Mutations in a minibinder against a SUKH-4 immunity protein

A tryptophan, carried on a helix alongside a phenylalanine and two glutamates, was the most distinctive residue of the site examined here. The target was a SUKH-4 immunity protein from Micromonosporaceae, and the binder was a 66-residue minibinder. No binding measurements entered this work, and every structure and outcome was a computed prediction.

Target sequence: MSSLTKLDGWESLSPELREQLATVDLPESLRLDEYDIFLLGPDLILRNDMLRFGYATAGLSGEFCLDLDTGAVLIIDENPPPTFVNSSLELFARSLHLVAGLAPAIVGGDPDRWEDAKAEMRQVIEEWDAPAMIEDNYWEFISWEIAAGNYADQSDL

Starting binder sequence: MTKREEDKAEDLRHLAKYGSIASDAARKYGESTDPEVREEYLRRLLEALIAIEKATIRFMQRYGLQ

Structure prediction before any mutation:
């Protein structure tokens, strides 16, 4: 059962869309130290074939939407155009789980581990979903944020 | 172009991305009258400036521009 089934707005979706989304294993959040890269919900909102299902307040801030026409996940802010994230919601879920597993390296204080996390993230996500690592797309940008140490604990700054 | 020169160009592209994010946040801060919207764009601006600082330090260390 998908975590999406628990959100307000699930029952308003067509039966066909609910069947399509029911098995996607999205986490409730991806938090790197104090930074919320992904938060599920709080509501499912369908607007013009875009299904908003989550948001980010760090990294690239915005709303995560599933484009029902193409199947792609985008992050959308007031700044057009939308930024490409993943070719499918399943690939987005896999990518979130991968990065969550790298969190100890990402949030720690060792720059060599930041570079290692970036390299692994890029290699694996590019193999799963090559468009996600095209220049200036969401995960490509996040991978540079990781290598720069932007999610590492910097409490003395 | 050498591998080192290619890496440097790529790192500069990512610095430029942070600059673009900061510039856009500052513009939207100035255009908005809603206090909650202004606070959000201020937050984005400050985060982008911190990212620029960190990336710049790393760039100077990597390419010897101190």
């Amino acid at each position: 059962m998908s975590s999406l089934t628990k959100l307000d707005g699930w029952e308003s979706l067509s039966p066909e869309l609910r069947e399509q989304l029911a098995t996607v294993d999205l986490p409730e959040s991806l938090r790197l130290d104090e930074y919320d890269i992904f938060l599920l919900g709080p509501d499912l909102i369908l607007r013009n074939d875009m299904l908003r299902f989550g948001y980010a307040t760090a990294g690239l801030s915005g709303e995560f939407c599933l484009d029902l026409d193409t199947g792609a996940v985008l992050i959308i802010d007031e700044n057009p155009p939308p930024t490409f994230v993943n070719s499918s919601l399943e690939l987005f879920a896999r990518s979130l789980h991968l990065v969550a597993g790298l969190a100890p390296a990402i949030v720690g204080g060792d720059p060599d581990r930041w570079e290692d996390a970036k390299a692994e993230m890029r290699q694996v996500i590019e193999e799963w979903d090559a468009p996600a690592m095209i220049e200036d797309n969401y995960w490509e940008f996040i991978s540079w944020e990781i290598a720069a140490g932007n999610y590492a604990d910097q409490s003395d700054l | 172009m050498t591998k080192r020169e290619e890496d440097k160009a790529e790192d500069l592209r990512h610095l430029a991305k942070y600059g673009s994010i900061a510039s856009d946040a500052a513009r939207k801060y100035g255009e908005s009258t809603d206090p909650e919207v202004r606070e959000e764009y201020l937050r984005r601006l400050l985060e982008a400036l911190i990212a620029i600082e960190k990336a710049t330090i790393r760039f100077m260390q990597r390419y010897g521009l101190q």

Each design was made by mutating the running best binder, initially the starting sequence, and was compared with it.

1. The Y18K variant's predicted grip on the target was tighter than before. The starting binder had no reliable placement, whereas K18, on binder helix 1, formed a salt bridge with target E145, lay against F141 and hydrogen-bonded to the G59 backbone. Lysine probably suited this spot by offering both a hydrocarbon stem and a positive tip. The mutation was kept.

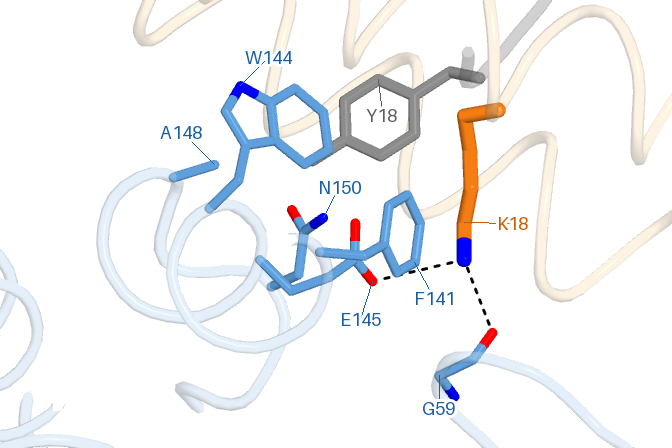
Y18K near target G59, F141 and E145, with the old side chain gray, the new one orange and target residues blue. Here and below, any dashes link polar atoms that lie close in one sampled model; a bond that most other predictions lack is treated as absent in the text.

2. For this binder, H14N, K17N and A51P were predicted to hinder binding. Binder H14 had hydrogen-bonded to target E140 and W144, K17 to the target's D136 backbone, and A51 had rested against target N150. The variant could not be placed reliably and was dropped. Shorter side chains or a proline disturbing helix 2 could each have been responsible.

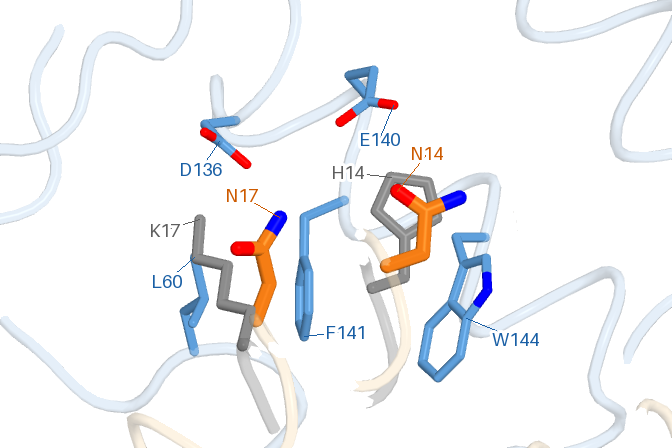
H14N and K17N, overlaid on the earlier pose, near target D136, E140, F141 and W144.

3. In this binder, K54A greatly reduced predicted binding. From helix 2, the lysine had hydrogen-bonded to target Y35 and the backbones of N150 and A152. With alanine no dependable complex emerged, suggesting that the long, amine-tipped side chain was an anchor. K54 was retained.

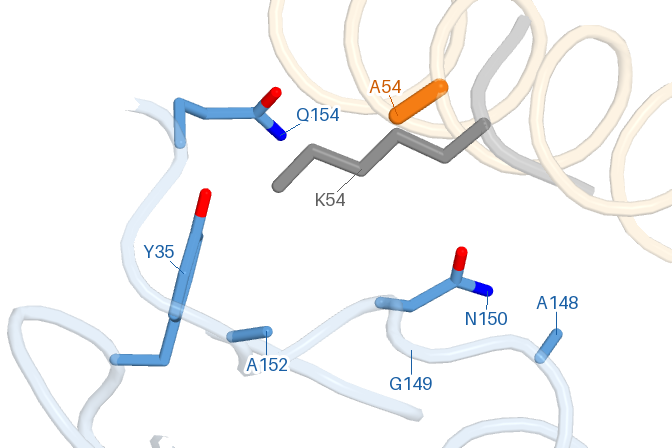
K54A beside target Y35, N150 and A152.

4. Relative to the running best, H14M, Y41H and A51H weakened the modelled association and were discarded. They replaced the binder residues that met target E140 and W144, E78, and N150, respectively, and left the pose uncertain. Methionine could not reproduce histidine's hydrogen bonds, although that was only one possible cause.

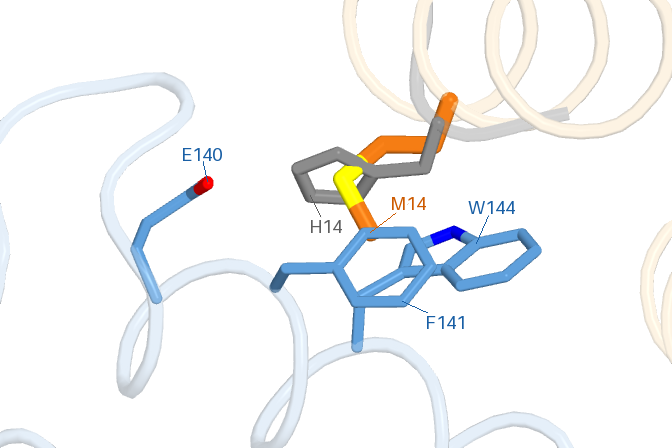
H14M, overlaid on the earlier pose, near target E140, F141 and W144.

5. If tested, D11Y with D24F was expected to come out ahead of the running best. Both helix 1 aspartates had only grazed the target. Y11 now lay against target W144 and A148, and F24 against target N79. Added aromatic surface and less negative charge near an acidic site plausibly both helped. The pair was carried forward.

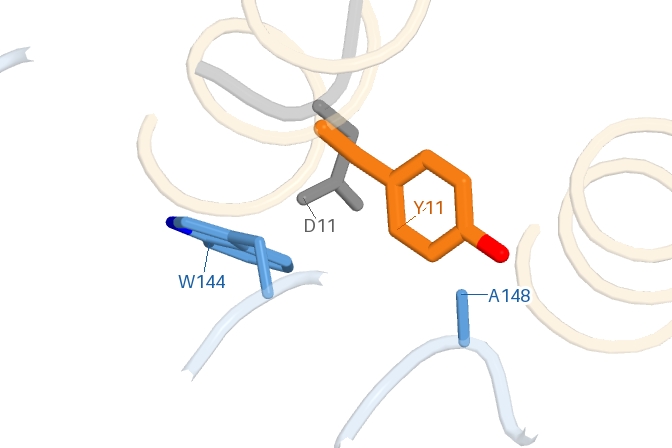
D11Y beside target W144 and A148.

6. What H14F, K17Y, R43L and R44H produced was much weaker predicted binding, and they were rejected. Binder H14, by now hydrogen-bonded to target E145, had shared target F141 with K17. On helix 2, R43 had bonded to target T57 and S61, and R44 had paired with target D77. Removing so much polar and positive character may explain why no clear pose remained.

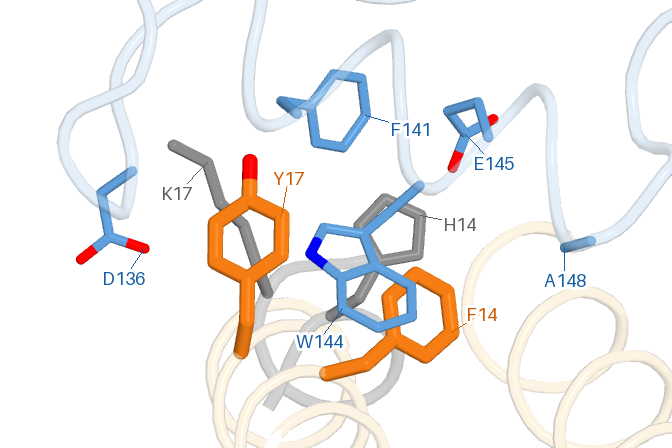
H14F and K17Y near target D136, F141, W144 and E145.

7. The A51S variant's modelled hold on the target was firmer than before, and it became the running best. Alanine on helix 2 had scarcely reached target N150, whereas serine hydrogen-bonded to it, a likely source of the gain at little cost in bulk. Elsewhere, binder R62 settled against target W144 but approached the like-charged target K118, and binder K18 lost its packing against target E145.

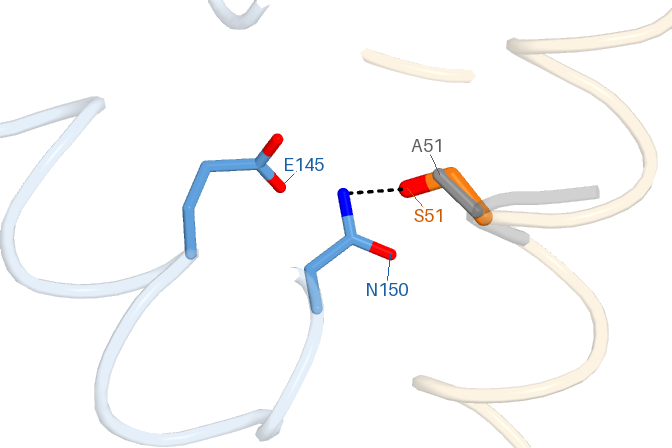
A51S beside target E145 and N150.

8. For this binder, D7V, E10I, R13N and K28H severely hindered computed binding and were not kept. On helix 1, R13 had formed salt bridges with target E135, D136 and E140, and K28 with target E78. The variant had no trustworthy placement. Losing those charge pairs probably outweighed any benefit of replacing the binder's acidic D7 and E10 beside target W144.

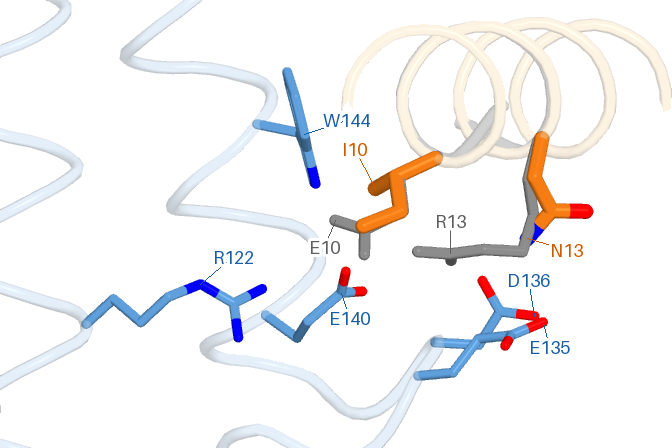
R13N and E10I, overlaid on the earlier pose, near target E135, D136, E140 and W144.

9. In this binder, K8I, E10N, Y41R and E53I boosted predicted binding, and all were adopted. N10 still leaned on target W144 without putting a negative charge beside E140, and R41 turned a hydrogen bond with target E78 into a salt bridge. Binder positions 8 and 53 made no lasting contact before or after. Better charge matching was a plausible explanation, as binder R62 also left target K118, even though binder K28 lost its bridge to target E78 and binder R43 its bond to target T57.

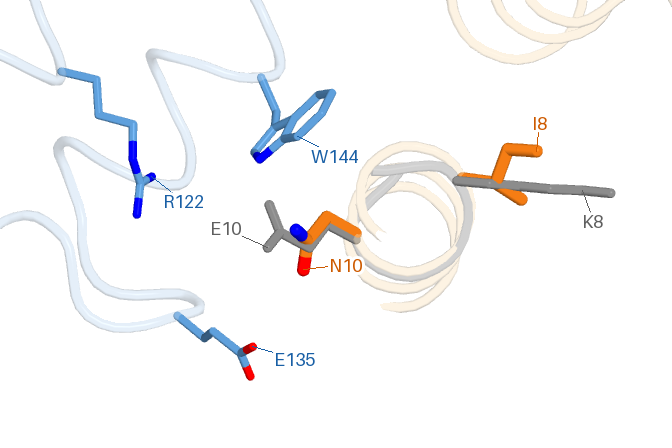
E10N and K8I with target R122, E135 and W144.

10. Relative to the running best, F24V with I53V weakened the predicted association and was set aside. Binder F24 had covered target E78 and N79, but valine reached only N79, while binder K28 gained contact with E78. Position 53 stayed off the interface, so the smaller side chain at 24 was the likelier cause.

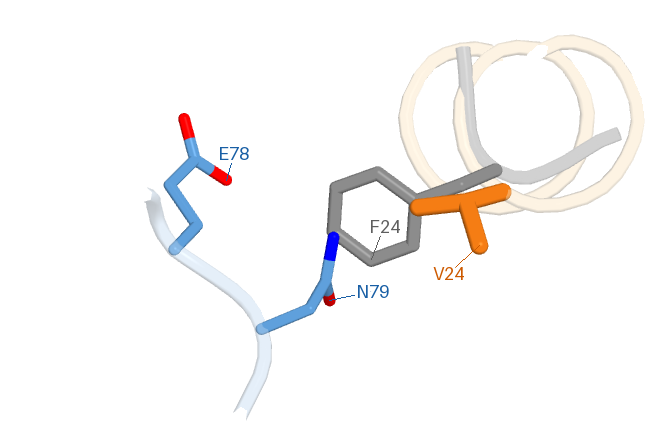
F24V beside target E78 and N79.

11. In a test, R13Y with H14N was expected to fall far behind the running best. The pair removed both the arginine serving the target's acidic E135, D136 and E140 and the histidine nestled among target F141, W144 and E145. No convincing pose survived, and either loss could have accounted for it. Neither mutation was kept.

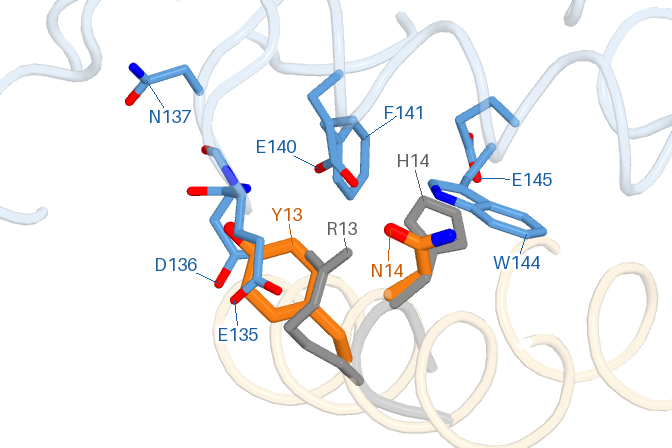
R13Y and H14N, overlaid on the earlier pose, near target E135, D136, E140, F141, W144 and E145.

12. What F24T produced was weaker modelled binding, so phenylalanine stayed. Threonine merely brushed target N79, where the ring had rested on both E78 and N79. This lone mutation supported the inference from valine that a short, branched side chain could not span this target loop.

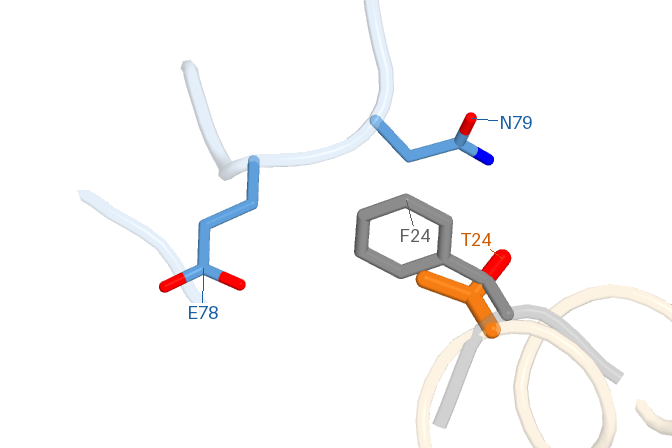
F24T beside target E78 and N79.

13. With N10H, R41Y and S51A, the predicted grip was far looser than before, and the design was dropped. It undid the mutations that had supplied a salt bridge to target E78 and a hydrogen bond to target N150, and enlarged the residue facing target W144. The pose became unreliable. Binder Y41 and A51 had allowed a defined pose earlier, so N10H or the combination may have been responsible.

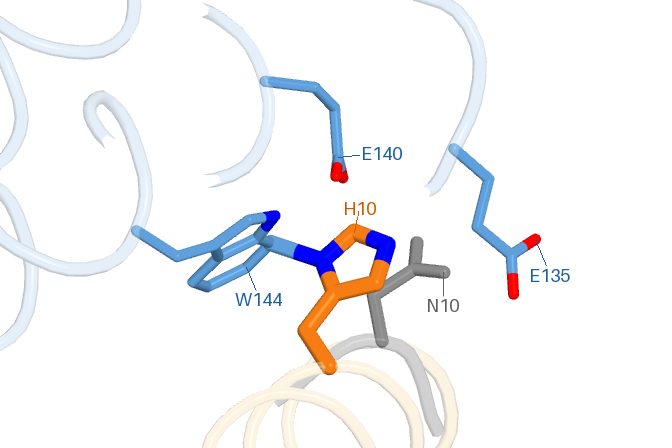
N10H near target E135, E140 and W144.

14. For this binder, R41K was roughly neutral for predicted binding. Lysine preserved the salt bridge from helix 2 to target E78, and binder I57 gained contact with target L157. Either positive side chain appeared to serve, and the running best kept R41.

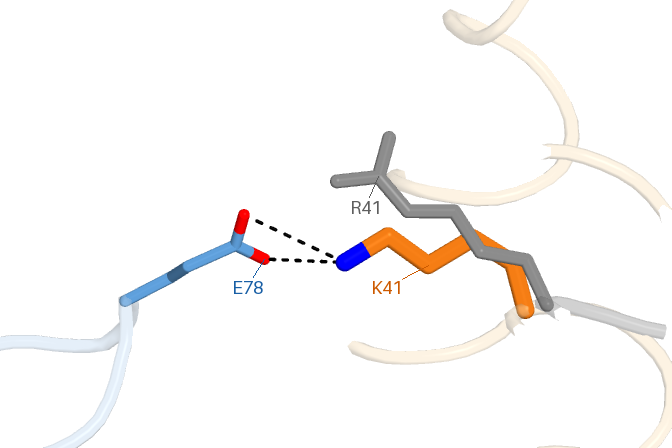
R41K beside target E78.

15. In this binder, H14R, S51A, A55I and T56I sharply reduced computed binding and were discarded. The design gave up the histidine bonded to target E145 and the serine bonded to target N150, and found no settled placement. Isoleucine at binder position 55 may also have crowded target A148 and N150, which alanine had just skimmed. Binder T56 had made no persistent contact.

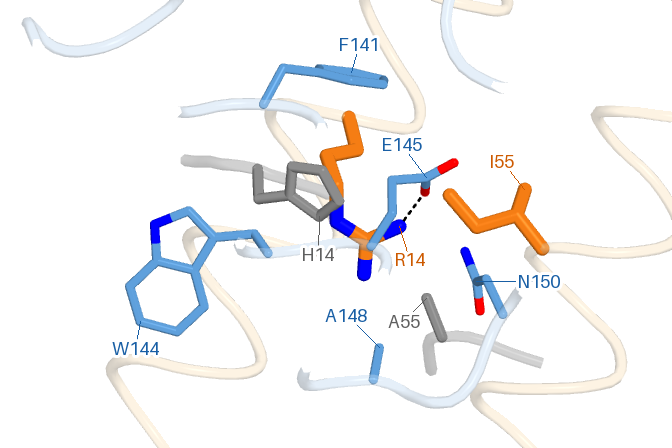
H14R and A55I near target F141, W144, E145, A148 and N150.

16. Relative to the running best, H14D with F24W greatly weakened the predicted association and was rejected. Aspartate would have faced target E145 with a like charge where histidine had made a hydrogen bond. With no reliable pose, the fit of the larger ring against target E78 and N79 could not be judged.

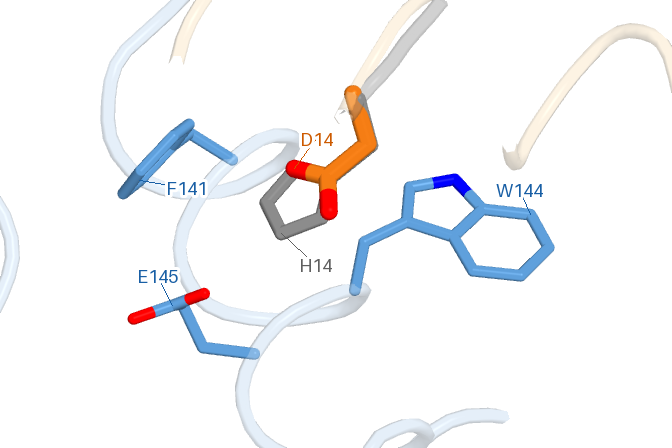
H14D, overlaid on the earlier pose, near target F141, W144 and E145.

17. If tested, E47N, A55G and Y63M together were expected to outperform the running best, and they were adopted. On helix 2, positions 47 and 63 had no steady partner, and G55, like alanine, only skimmed target A148 and N150. Elsewhere, binder D7 and K18 gained packing against target W144 and E145, respectively, and the binder's S51 backbone bonded to target N150, while binder R58 left target A148. The mutated residues' own contacts did not explain the gain.

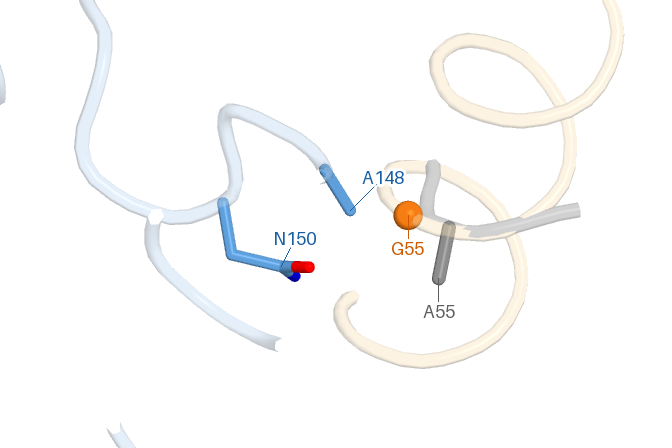
A55G beside target A148 and N150.

Design 17 was the best overall, with a confidently modelled interface and far better predicted binding than the start. It carried K8I, E10N, D11Y, Y18K, D24F, Y41R, E47N, A51S, E53I, A55G and Y63M.

Final binder sequence: MTKREEDIANYLRHLAKKGSIASFAARKYGESTDPEVREERLRRLLNALISIIKGTIRFMQRMGLQ

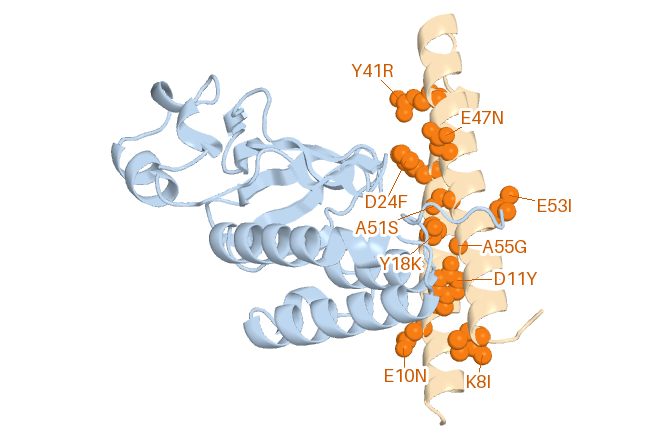
The final complex, with the target pale blue, the binder pale orange and side chains that differ from the start as orange spheres.

The predictions favored a binder that covered the target's F141 and W144 while meeting the surrounding acids with positive charge. On binder helix 1, this meant lysine at 18 for target E145 and phenylalanine at 24 for target E78 and N79. Tyrosine at 11, neutral asparagine at 10, arginine at 13, histidine at 14 and lysine at 17 completed that face, although none was varied alone. On helix 2, the predictions favored arginine or lysine at 41 for target E78, serine at 51 for target N150, and lysine at 54 for target Y35 and the nearby loop backbone. Binder R58 and R62, never mutated, paired with target D156 and D112. The predictions disfavored cutting K54 back to alanine, placing short branched residues at 24, and every combination that replaced binder R13 or H14.